# Antibody mutations against an Acetobacteraceae toxin

The site on this Acetobacteraceae toxin posed a mixed chemical problem: its largely helical surface set many acidic side chains beside exposed hydrophobic ones. Carboxylates are costly to bury without polar partners, whereas nonpolar groups favor being covered. All structures and binding effects described here were computational predictions, not measurements.

Target sequence: MKQLVFSPAAKNDLLNIWDYGADNFGEDAADRYHDEIMDIMERVAAGVYQGRDASHIRAGYLKYNLRREVAFYRESDDRIEVIRILGGAMDHARHL

Starting antibody Fv: VH: QVQLQQSGPELVKPGASVKISCKASGYFFDLDSISWVKQRPGEGPEWIGRIYVGNGRTSSTGKFKDKATLTADKSSNTAYIHLSSLTSEDSAVYFCARREFFSDPLYWGQGTTLTVSS VL: DIQMTQSPASLSASVGEAVTITCRLSENKIPYPAWYQQKQGKSPQLLVYRVSRLAEGVPSRFSGSGSGTQFSLKINSLQPEDFGTYYCQHTFNGRYTFGGGTKLEIK

Co-folded model of the target and the binder:
């Protein structure tokens, strides 16, 4: 099982996603979605889920689609490093 | 490595209020959450709530919504819990605990003993 | 509300024995249970997180396991410094829940 690590920017992305959910759908819904995101990323770190190549956006990157966002990450022998978690409609190359 | 230093023990009378501080040192505070935990003698820990220092949002259990108010001062890297209308049931050790990220381990302060006695 | 039931509530064992402490959740949620040791007068100290990951500096005689609704902490070859109270902990909807504790005493 690889270490799951979030960059400072990715942690801030998660906080902003939580804030949006809390403001629009309530704190319980925001907490549930956060748990879903974390479950997905832990499954990626365990090798149960596999992301798709995102090298066309940024060399060496992988991506995994969430409900409304895309997680961009790098993978090494011992870790999954989540770099950003961006909205699905965003220009990802501009924000990476 | 973040270290948490809590304010000293408090001895107060029933009906009073108290404010316990938790000062963070080290690398990260702005992106962390600070949780508060109550532990009465002979009992297990009981989670009160948390505050995200970066945006000031809090969440607490219903049991503590009218008892505890969580705040933070970003400029001093300090989180606070304000406990009001104290009774003997509030006598406990209160811990602050930091979590850098949701699945990361908790890093605990040393605890603050609150004694509510007439 | 997810309830956590920790067993046994107390345990008496000799140095060198192996012990197992169990924590059961009332619902099958995707959990990241953790295990803490608490010495009297001290704050809880993390032993295991995310089911089976040892915290830094924790001896290899400690191990965590489990899936679904049941999780265990095992201590192999019990040492004198291992006596104290053990708690399991689970996070659900951003809220923390602790088990009732297991008091481990020397026989």
């Amino acid at each position: 099982m690889k270490q799951l690590v979030f960059s400072p920017a990715a942690k801030n992305d998660l906080l902003n996603i939580w804030d949006y959910g809390a403001d629009n759908f309530g704190e319980d819904a925001a907490d549930r979605y956060h748990d879903e995101i974390m479950d997905i990323m832990e499954r990626v770190a365990a090798g149960v889920y596999q992301g798709r190549d995102a090298s066309h956006i940024r060399a060496g990157y992988l991506k995994y689609n969430l409900r409304r966002e895309v997680a961009f990450y790098r993978e090494s022998d011992d870790r999954i490093e989540v770099i950003r978690i961006l909205g699905g409609a965003m220009d990802h190359a501009r924000h990476l | 490595q973040v270290q948490l230093q809590q304010s000293g023990p408090e001895l107060v009378k029933p009906g009073a209020s108290v404010k316990i501080s938790c000062k963070a040192s080290g690398y990260f505070f702005d992106l962390d959450s600070i949780s508060w935990v109550k532990q009465r003698p002979g009992e297990g820990p009981e989670w009160i709530g948390r505050i995200y220092v970066g945006n000031g949002r809090t969440s607490s259990t219903g049991k503590f919504k009218d008892k505890a108010t969580l705040t933070a001062d970003k400029s001093s890297n300090t989180a606070y819990i304000h406990l009001s209308s104290l009774t003997s049931e509030d006598s406990a050790v209160y811990f602050c605990a930091r979590r850098e990220f949701f699945s990361d381990p908790l890093y605990w302060g040393q605890g603050t003993t609150l004694t509510v006695s007439s | 509300d997810i309830q956590m039931t920790q067993s046994p509530a107390s345990l008496s064992a000799s140095v060198g024995e192996a012990v197992t402490i169990t924590c059961r959740l009332s619902e099958n949620k995707i959990p990241y249970p953790a295990w803490y040791q608490q010495k009297q007068g001290k704050s809880p100290q993390l032993l295991v997180y995310r089911v089976s990951r040892l915290a830094e500096g924790v001896p290899s005689r400690f191990s965590g396991s489990g899936s679904g609704t049941q999780f265990s902490l095992k201590i192999n070859s019990l040492q004198p410094e291992d006596f104290g109270t053990y708690y399991c902990q689970h996070t659900f909807n951003g809220r923390y829940t602790f088990g009732g504790g297991t008091k481990l005493e020397i026989k």

H: and L: mark the antibody's heavy and light chains, each numbered sequentially; unprefixed residues belong to the target. A script chose the mutations, and each design was built on and compared with the incumbent, the best design up to that point.

## L:I30Y/L:N93S

L:I30Y/L:N93S improved predicted binding and became the incumbent. In CDR-L1, L:Ile30 had packed against Asp39 alone, while the larger tyrosine also reached Asp35 and Met38. In CDR-L3, L:Ser93 kept the backbone hydrogen bond to Asp35. The broader packing plausibly helped, although neither mutation was tested alone.

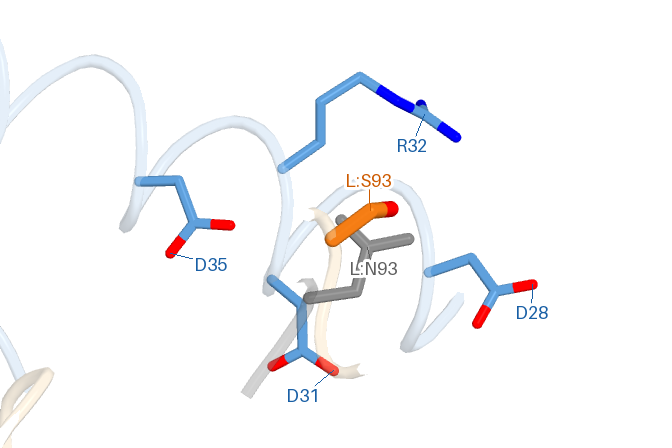
L:N93S near target Asp28, Asp31, Arg32 and Asp35, with the old side chain gray, the new one orange and target residues blue. Only one of the repeated predictions is pictured each time, with dashes for its possible hydrogen bonds; the description keeps to bonds found in a majority of the models.

## H:F102L

Computed binding went up with H:F102L, which was carried forward. The CDR-H3 phenylalanine had touched Leu14 and His34, and leucine retained only His34, so the contacts did not explain the gain.

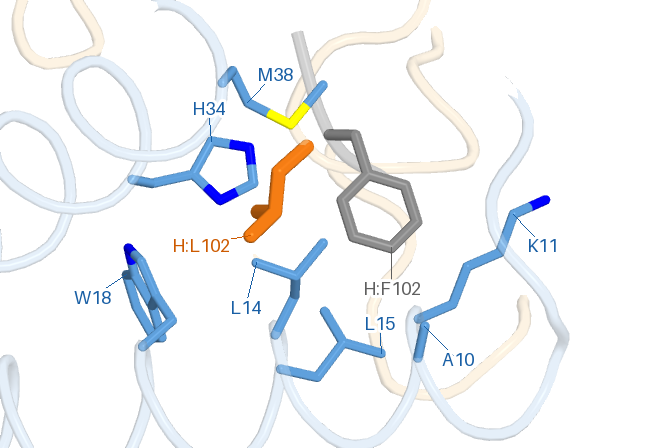
H:F102L with target Lys11, Leu14, Leu15 and His34.

## L:Y96R

L:Y96R was predicted to impair binding and was dropped. Neither side chain at this CDR-L3 position made a stable target contact, leaving the cause unclear. Added positive charge was evidently not enough by itself.

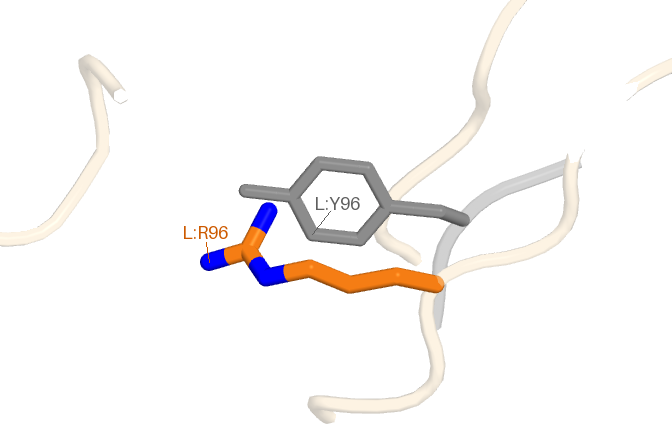
L:Y96R, with no target residue close enough to be drawn.

## H:Y52F/L:Y32R

Predicted binding was weaker with H:Y52F/L:Y32R, and the incumbent stood. H:Phe52 in CDR-H2 still packed against Trp18. In CDR-L1, L:Arg32 formed a salt bridge with Asp35 but gave up the tyrosine's hydrogen bond to Asp39 and its packing against Asp39 and Glu42. L:Tyr30 also traded Met38 for Glu36. New ion pairs, including H:Arg57 with Asp19, apparently did not compensate.

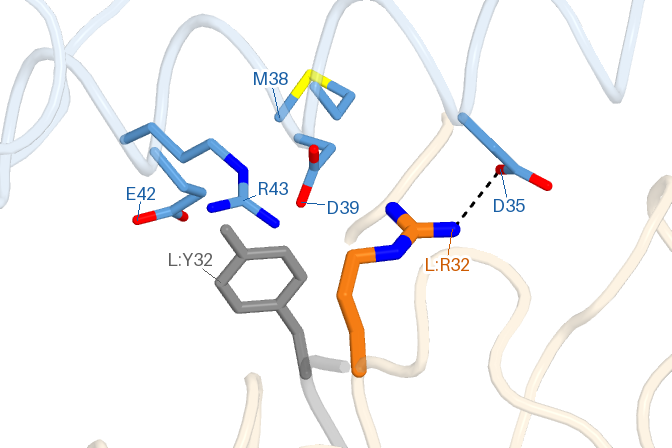
L:Y32R with target Asp35, Met38, Asp39 and Glu42.

## H:L102F/H:P105S

H:L102F/H:P105S strengthened predicted binding and replaced the incumbent. The restored phenylalanine lay against Lys11, Leu14 and Leu15, whereas leucine had touched His34. Position H:105 made no persistent contact before or after. Elsewhere, H:Leu31 gained Trp18 and H:Arg50 paired with Asp28, while H:Arg57 lost Trp18 and Asp23. Since leucine had earlier been preferred, replacing proline may have let CDR-H3 seat the ring differently.

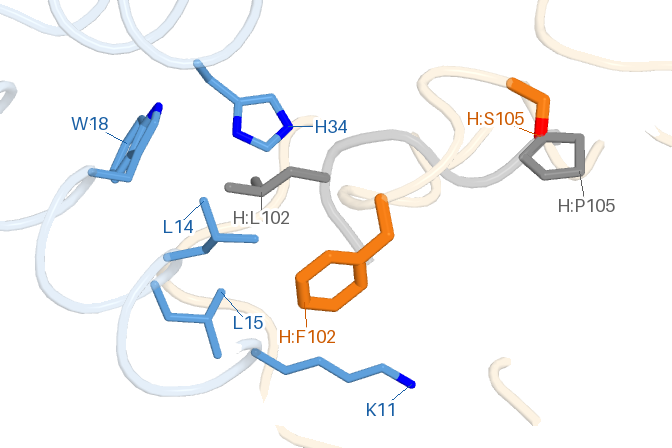
H:L102F/H:P105S with target Lys11, Leu14, Leu15 and His34.

## H:L31Y/H:R99E

Computed binding fell sharply with H:L31Y/H:R99E, which was discarded. No reliable bound structure emerged. In the incumbent, H:Leu31 in CDR-H1 packed against Leu15 and Trp18, and H:Arg99 in CDR-H3 formed a salt bridge with Asp31. Glutamate could have turned that attraction into repulsion, but this design did not separate the mutations.

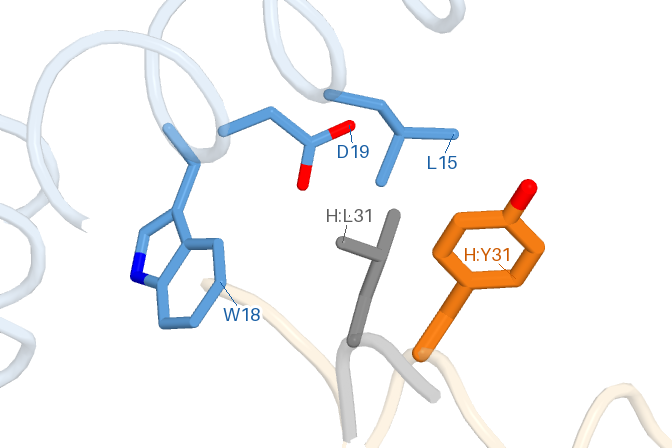
H:L31Y laid onto the earlier design's pose, with target Leu15, Trp18 and Asp19.

## H:L31Y

On its own, H:L31Y improved predicted binding and was retained. Tyrosine kept the contacts with Leu15 and Trp18, perhaps covering them better with its broad ring, and L:Ser93 gained packing against Arg32. This result implicated H:R99E in the preceding loss.

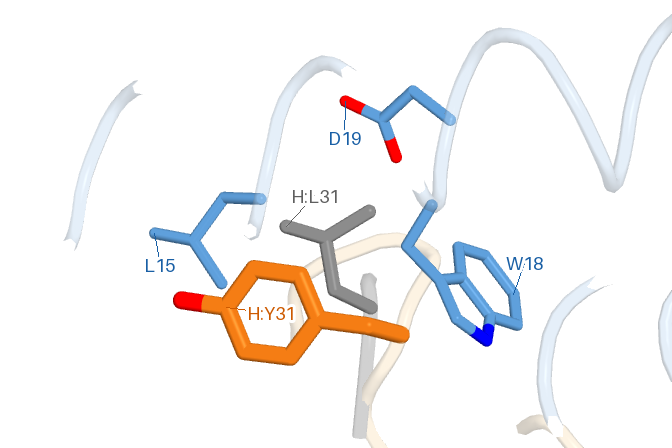
H:L31Y with target Leu15, Trp18 and Asp19.

## H:V53L/L:K29D

Predicted binding was essentially unchanged by H:V53L/L:K29D, so the incumbent remained. Neither position, in CDR-H2 and CDR-L1 respectively, engaged the target consistently before or after. L:Ser93 lost its contacts with Arg32 and the Asp28 backbone at little apparent cost.

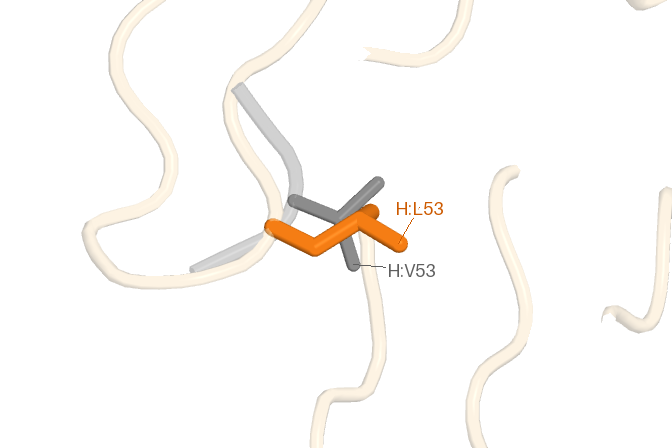
H:V53L, with no target residue near enough to be shown.

## L:G94L

L:G94L greatly reduced predicted binding and was not kept. The CDR-L3 glycine had only grazed Asp31. Leucine pressed against Asp28 and Asp31, and neighboring L:Ser93 lost its contacts with Asp28 and Arg32. In this pose, a nonpolar side chain probably shielded the carboxylates from water without offering them a partner; losing glycine's flexibility may also have mattered.

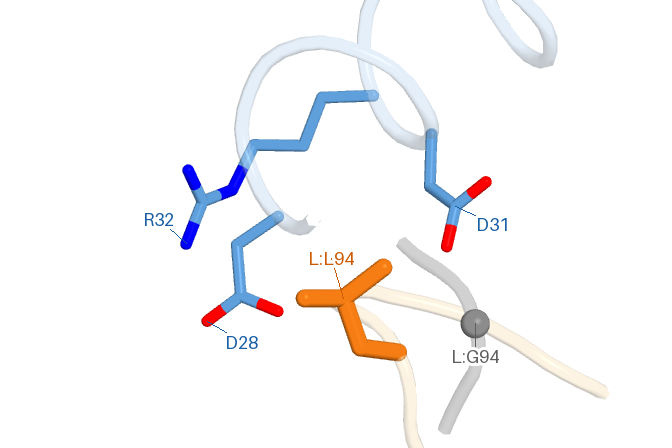
L:G94L with target Asp28, Asp31 and Arg32.

## H:D30Y/H:Y52W/L:Y32E/L:S93N

Predicted binding was far weaker with H:D30Y/H:Y52W/L:Y32E/L:S93N, which was set aside. The complex could not be modelled with confidence. H:Tyr52 had packed against Trp18 and Glu27 and hydrogen-bonded to Asp31 in the incumbent. Tryptophan removed its hydroxyl, and L:Glu32 put negative charge where tyrosine had met Asp39 and Glu42. Either could have outweighed removing H:Asp30 from beside Asp19, and the effect of replacing L:Ser93 was unresolved.

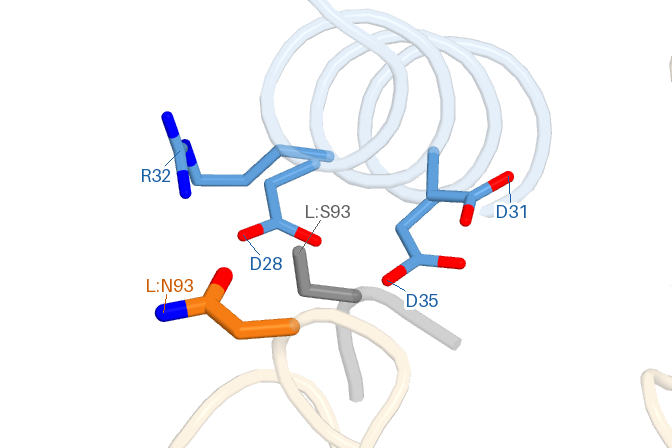
L:S93N laid onto the earlier design's pose, with target Asp28, Asp31, Arg32 and Asp35.

## H:R99Y/L:Y30H

H:R99Y/L:Y30H was predicted to impair binding severely, leaving the incumbent in place. No dependable pose was found. The pair removed the arginine that bridged to Asp31 and shrank the ring that had covered Asp35, Met38 and Asp39. Both changes could have contributed.

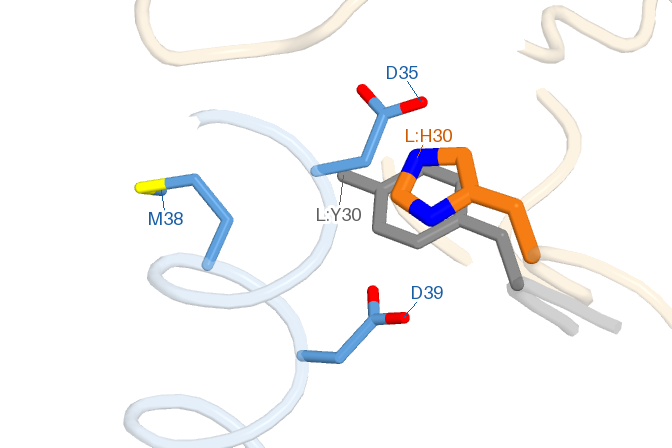
L:Y30H with target Asp35, Met38 and Asp39.

## H:Y52L/L:Y32K/L:R50H/L:R53L

Computed binding went down steeply with H:Y52L/L:Y32K/L:R50H/L:R53L, and the design was rejected. Its placement on the target was uncertain. It lacked two hydrogen-bonding tyrosines and both CDR-L2 arginines that had paired with Glu42, one of which, L:Arg53, had also engaged Leu4 and the Lys2 backbone. No single loss could be blamed.

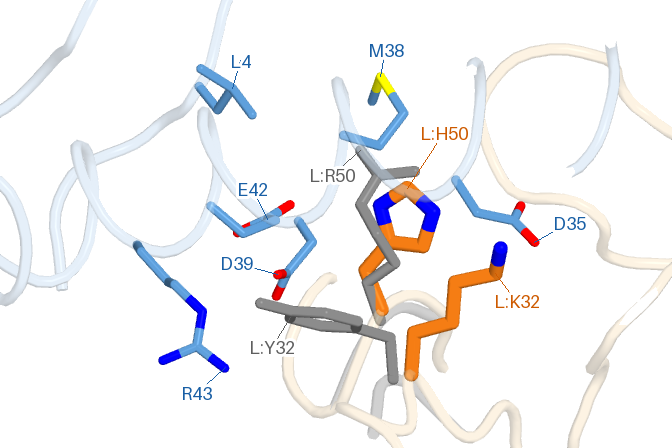
L:Y32K/L:R50H laid onto the earlier design's pose, with target Leu4, Asp35, Asp39 and Glu42.

## H:R50Q/H:F101V/L:Y30R/L:G94R

H:R50Q/H:F101V/L:Y30R/L:G94R left predicted binding about the same and was not adopted. The antibody took a different pose. H:Gln50 lost the arginine's salt bridges to Asp28 and Asp31. H:Val101 touched Phe6 and Lys11, whereas phenylalanine had covered Leu14, Leu15, Trp18 and His34. L:Arg30 paired with Asp35, and L:Arg94 lay against Trp18. The result therefore said little about tolerance for these mutations in the incumbent's pose.

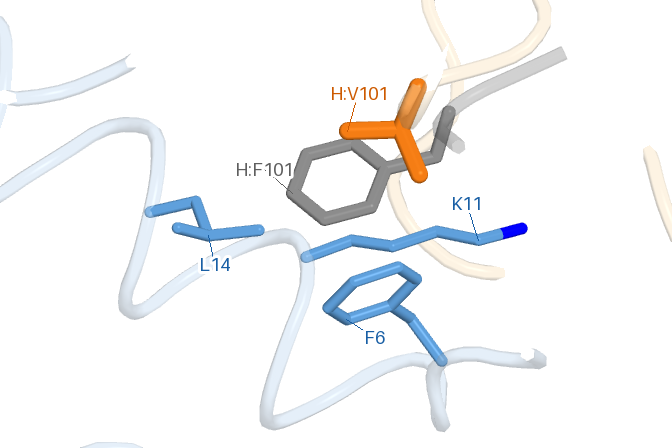
H:F101V with the old binder laid onto the new pose, near target Phe6, Lys11 and Leu14.

## H:D30F/H:R57N/L:S52F/L:S93E

Predicted binding was stronger with H:D30F/H:R57N/L:S52F/L:S93E, the next incumbent. H:Phe30 only brushed Trp18 and Asp19 but removed a like charge beside the latter. H:Asn57 replaced a salt bridge to Glu27 with a hydrogen bond, and L:Phe52 packed against Met1, which serine had scarcely reached. L:Glu93 paired with Arg32 and kept the backbone hydrogen bond to Asp35. L:Arg95 gained a salt bridge with Asp28, while H:Arg50 lost its bridge to Asp31. Better charge matching and packing plausibly contributed, though no mutation was isolated.

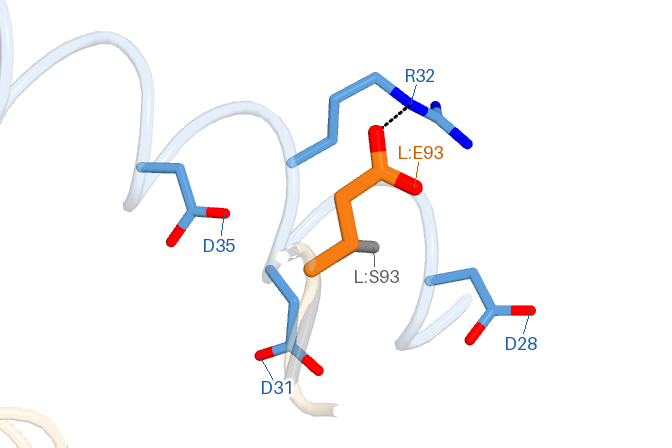
L:S93E with target Asp28, Asp31, Arg32 and Asp35.

## H:R99Q

H:R99Q markedly reduced predicted binding and was not carried forward. Neutral glutamine lost the salt bridge to Asp31 and found no lasting contact. H:Arg50 paired with Asp31 instead, but the L:Glu93–Arg32 and L:Arg95–Asp28 bridges disappeared. Together with the glutamate and tyrosine variants, this suggested that H:Arg99 anchored the surrounding charge network.

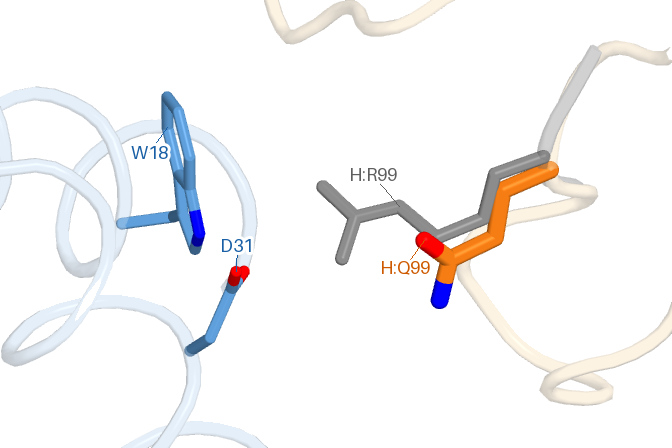
H:R99Q with target Trp18 and Asp31.

## Overall best design and target preferences

The best design carried H:D30F/H:L31Y/H:R57N/H:P105S/L:I30Y/L:S52F/L:N93E. Its predicted binding was far stronger than that of the starting antibody, and its interface was modelled with confidence.

Final antibody Fv: VH: QVQLQQSGPELVKPGASVKISCKASGYFFFYDSISWVKQRPGEGPEWIGRIYVGNGNTSSTGKFKDKATLTADKSSNTAYIHLSSLTSEDSAVYFCARREFFSDSLYWGQGTTLTVSS VL: DIQMTQSPASLSASVGEAVTITCRLSENKYPYPAWYQQKQGKSPQLLVYRVFRLAEGVPSRFSGSGSGTQFSLKINSLQPEDFGTYYCQHTFEGRYTFGGGTKLEIK

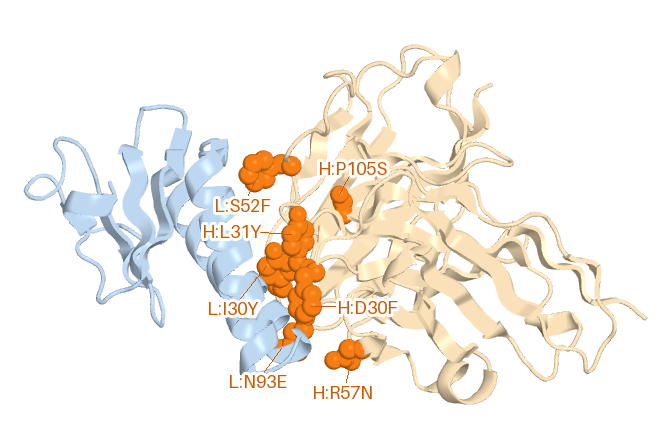
The final complex, with the target pale blue, the binder pale orange and side chains that differ from the start as orange spheres.

The predictions favored aromatic cover for the hydrophobic patch formed by Leu14, Leu15 and Trp18, supplied by H:Tyr31, H:Phe101 and H:Phe102, although the preference at H:102 depended on context. They also favored precisely placed charges, most clearly H:Arg99 against Asp31. With less direct evidence, they supported H:Arg50 and L:Arg95 at Asp28, L:Arg50 and L:Arg53 at Glu42, and L:Glu93 at Arg32. Tyrosines at H:52, L:30 and L:32 appeared to suit the acidic surface, all by packing and H:52 and L:32 also by hydrogen bonding.

The predictions disfavored replacing H:Arg99, putting nonpolar bulk at L:94 beside Asp28 and Asp31, and installing arginine at L:96, where it found no target partner. Every design that replaced L:Tyr32 with a charged residue also had weaker predicted binding, though always alongside other mutations.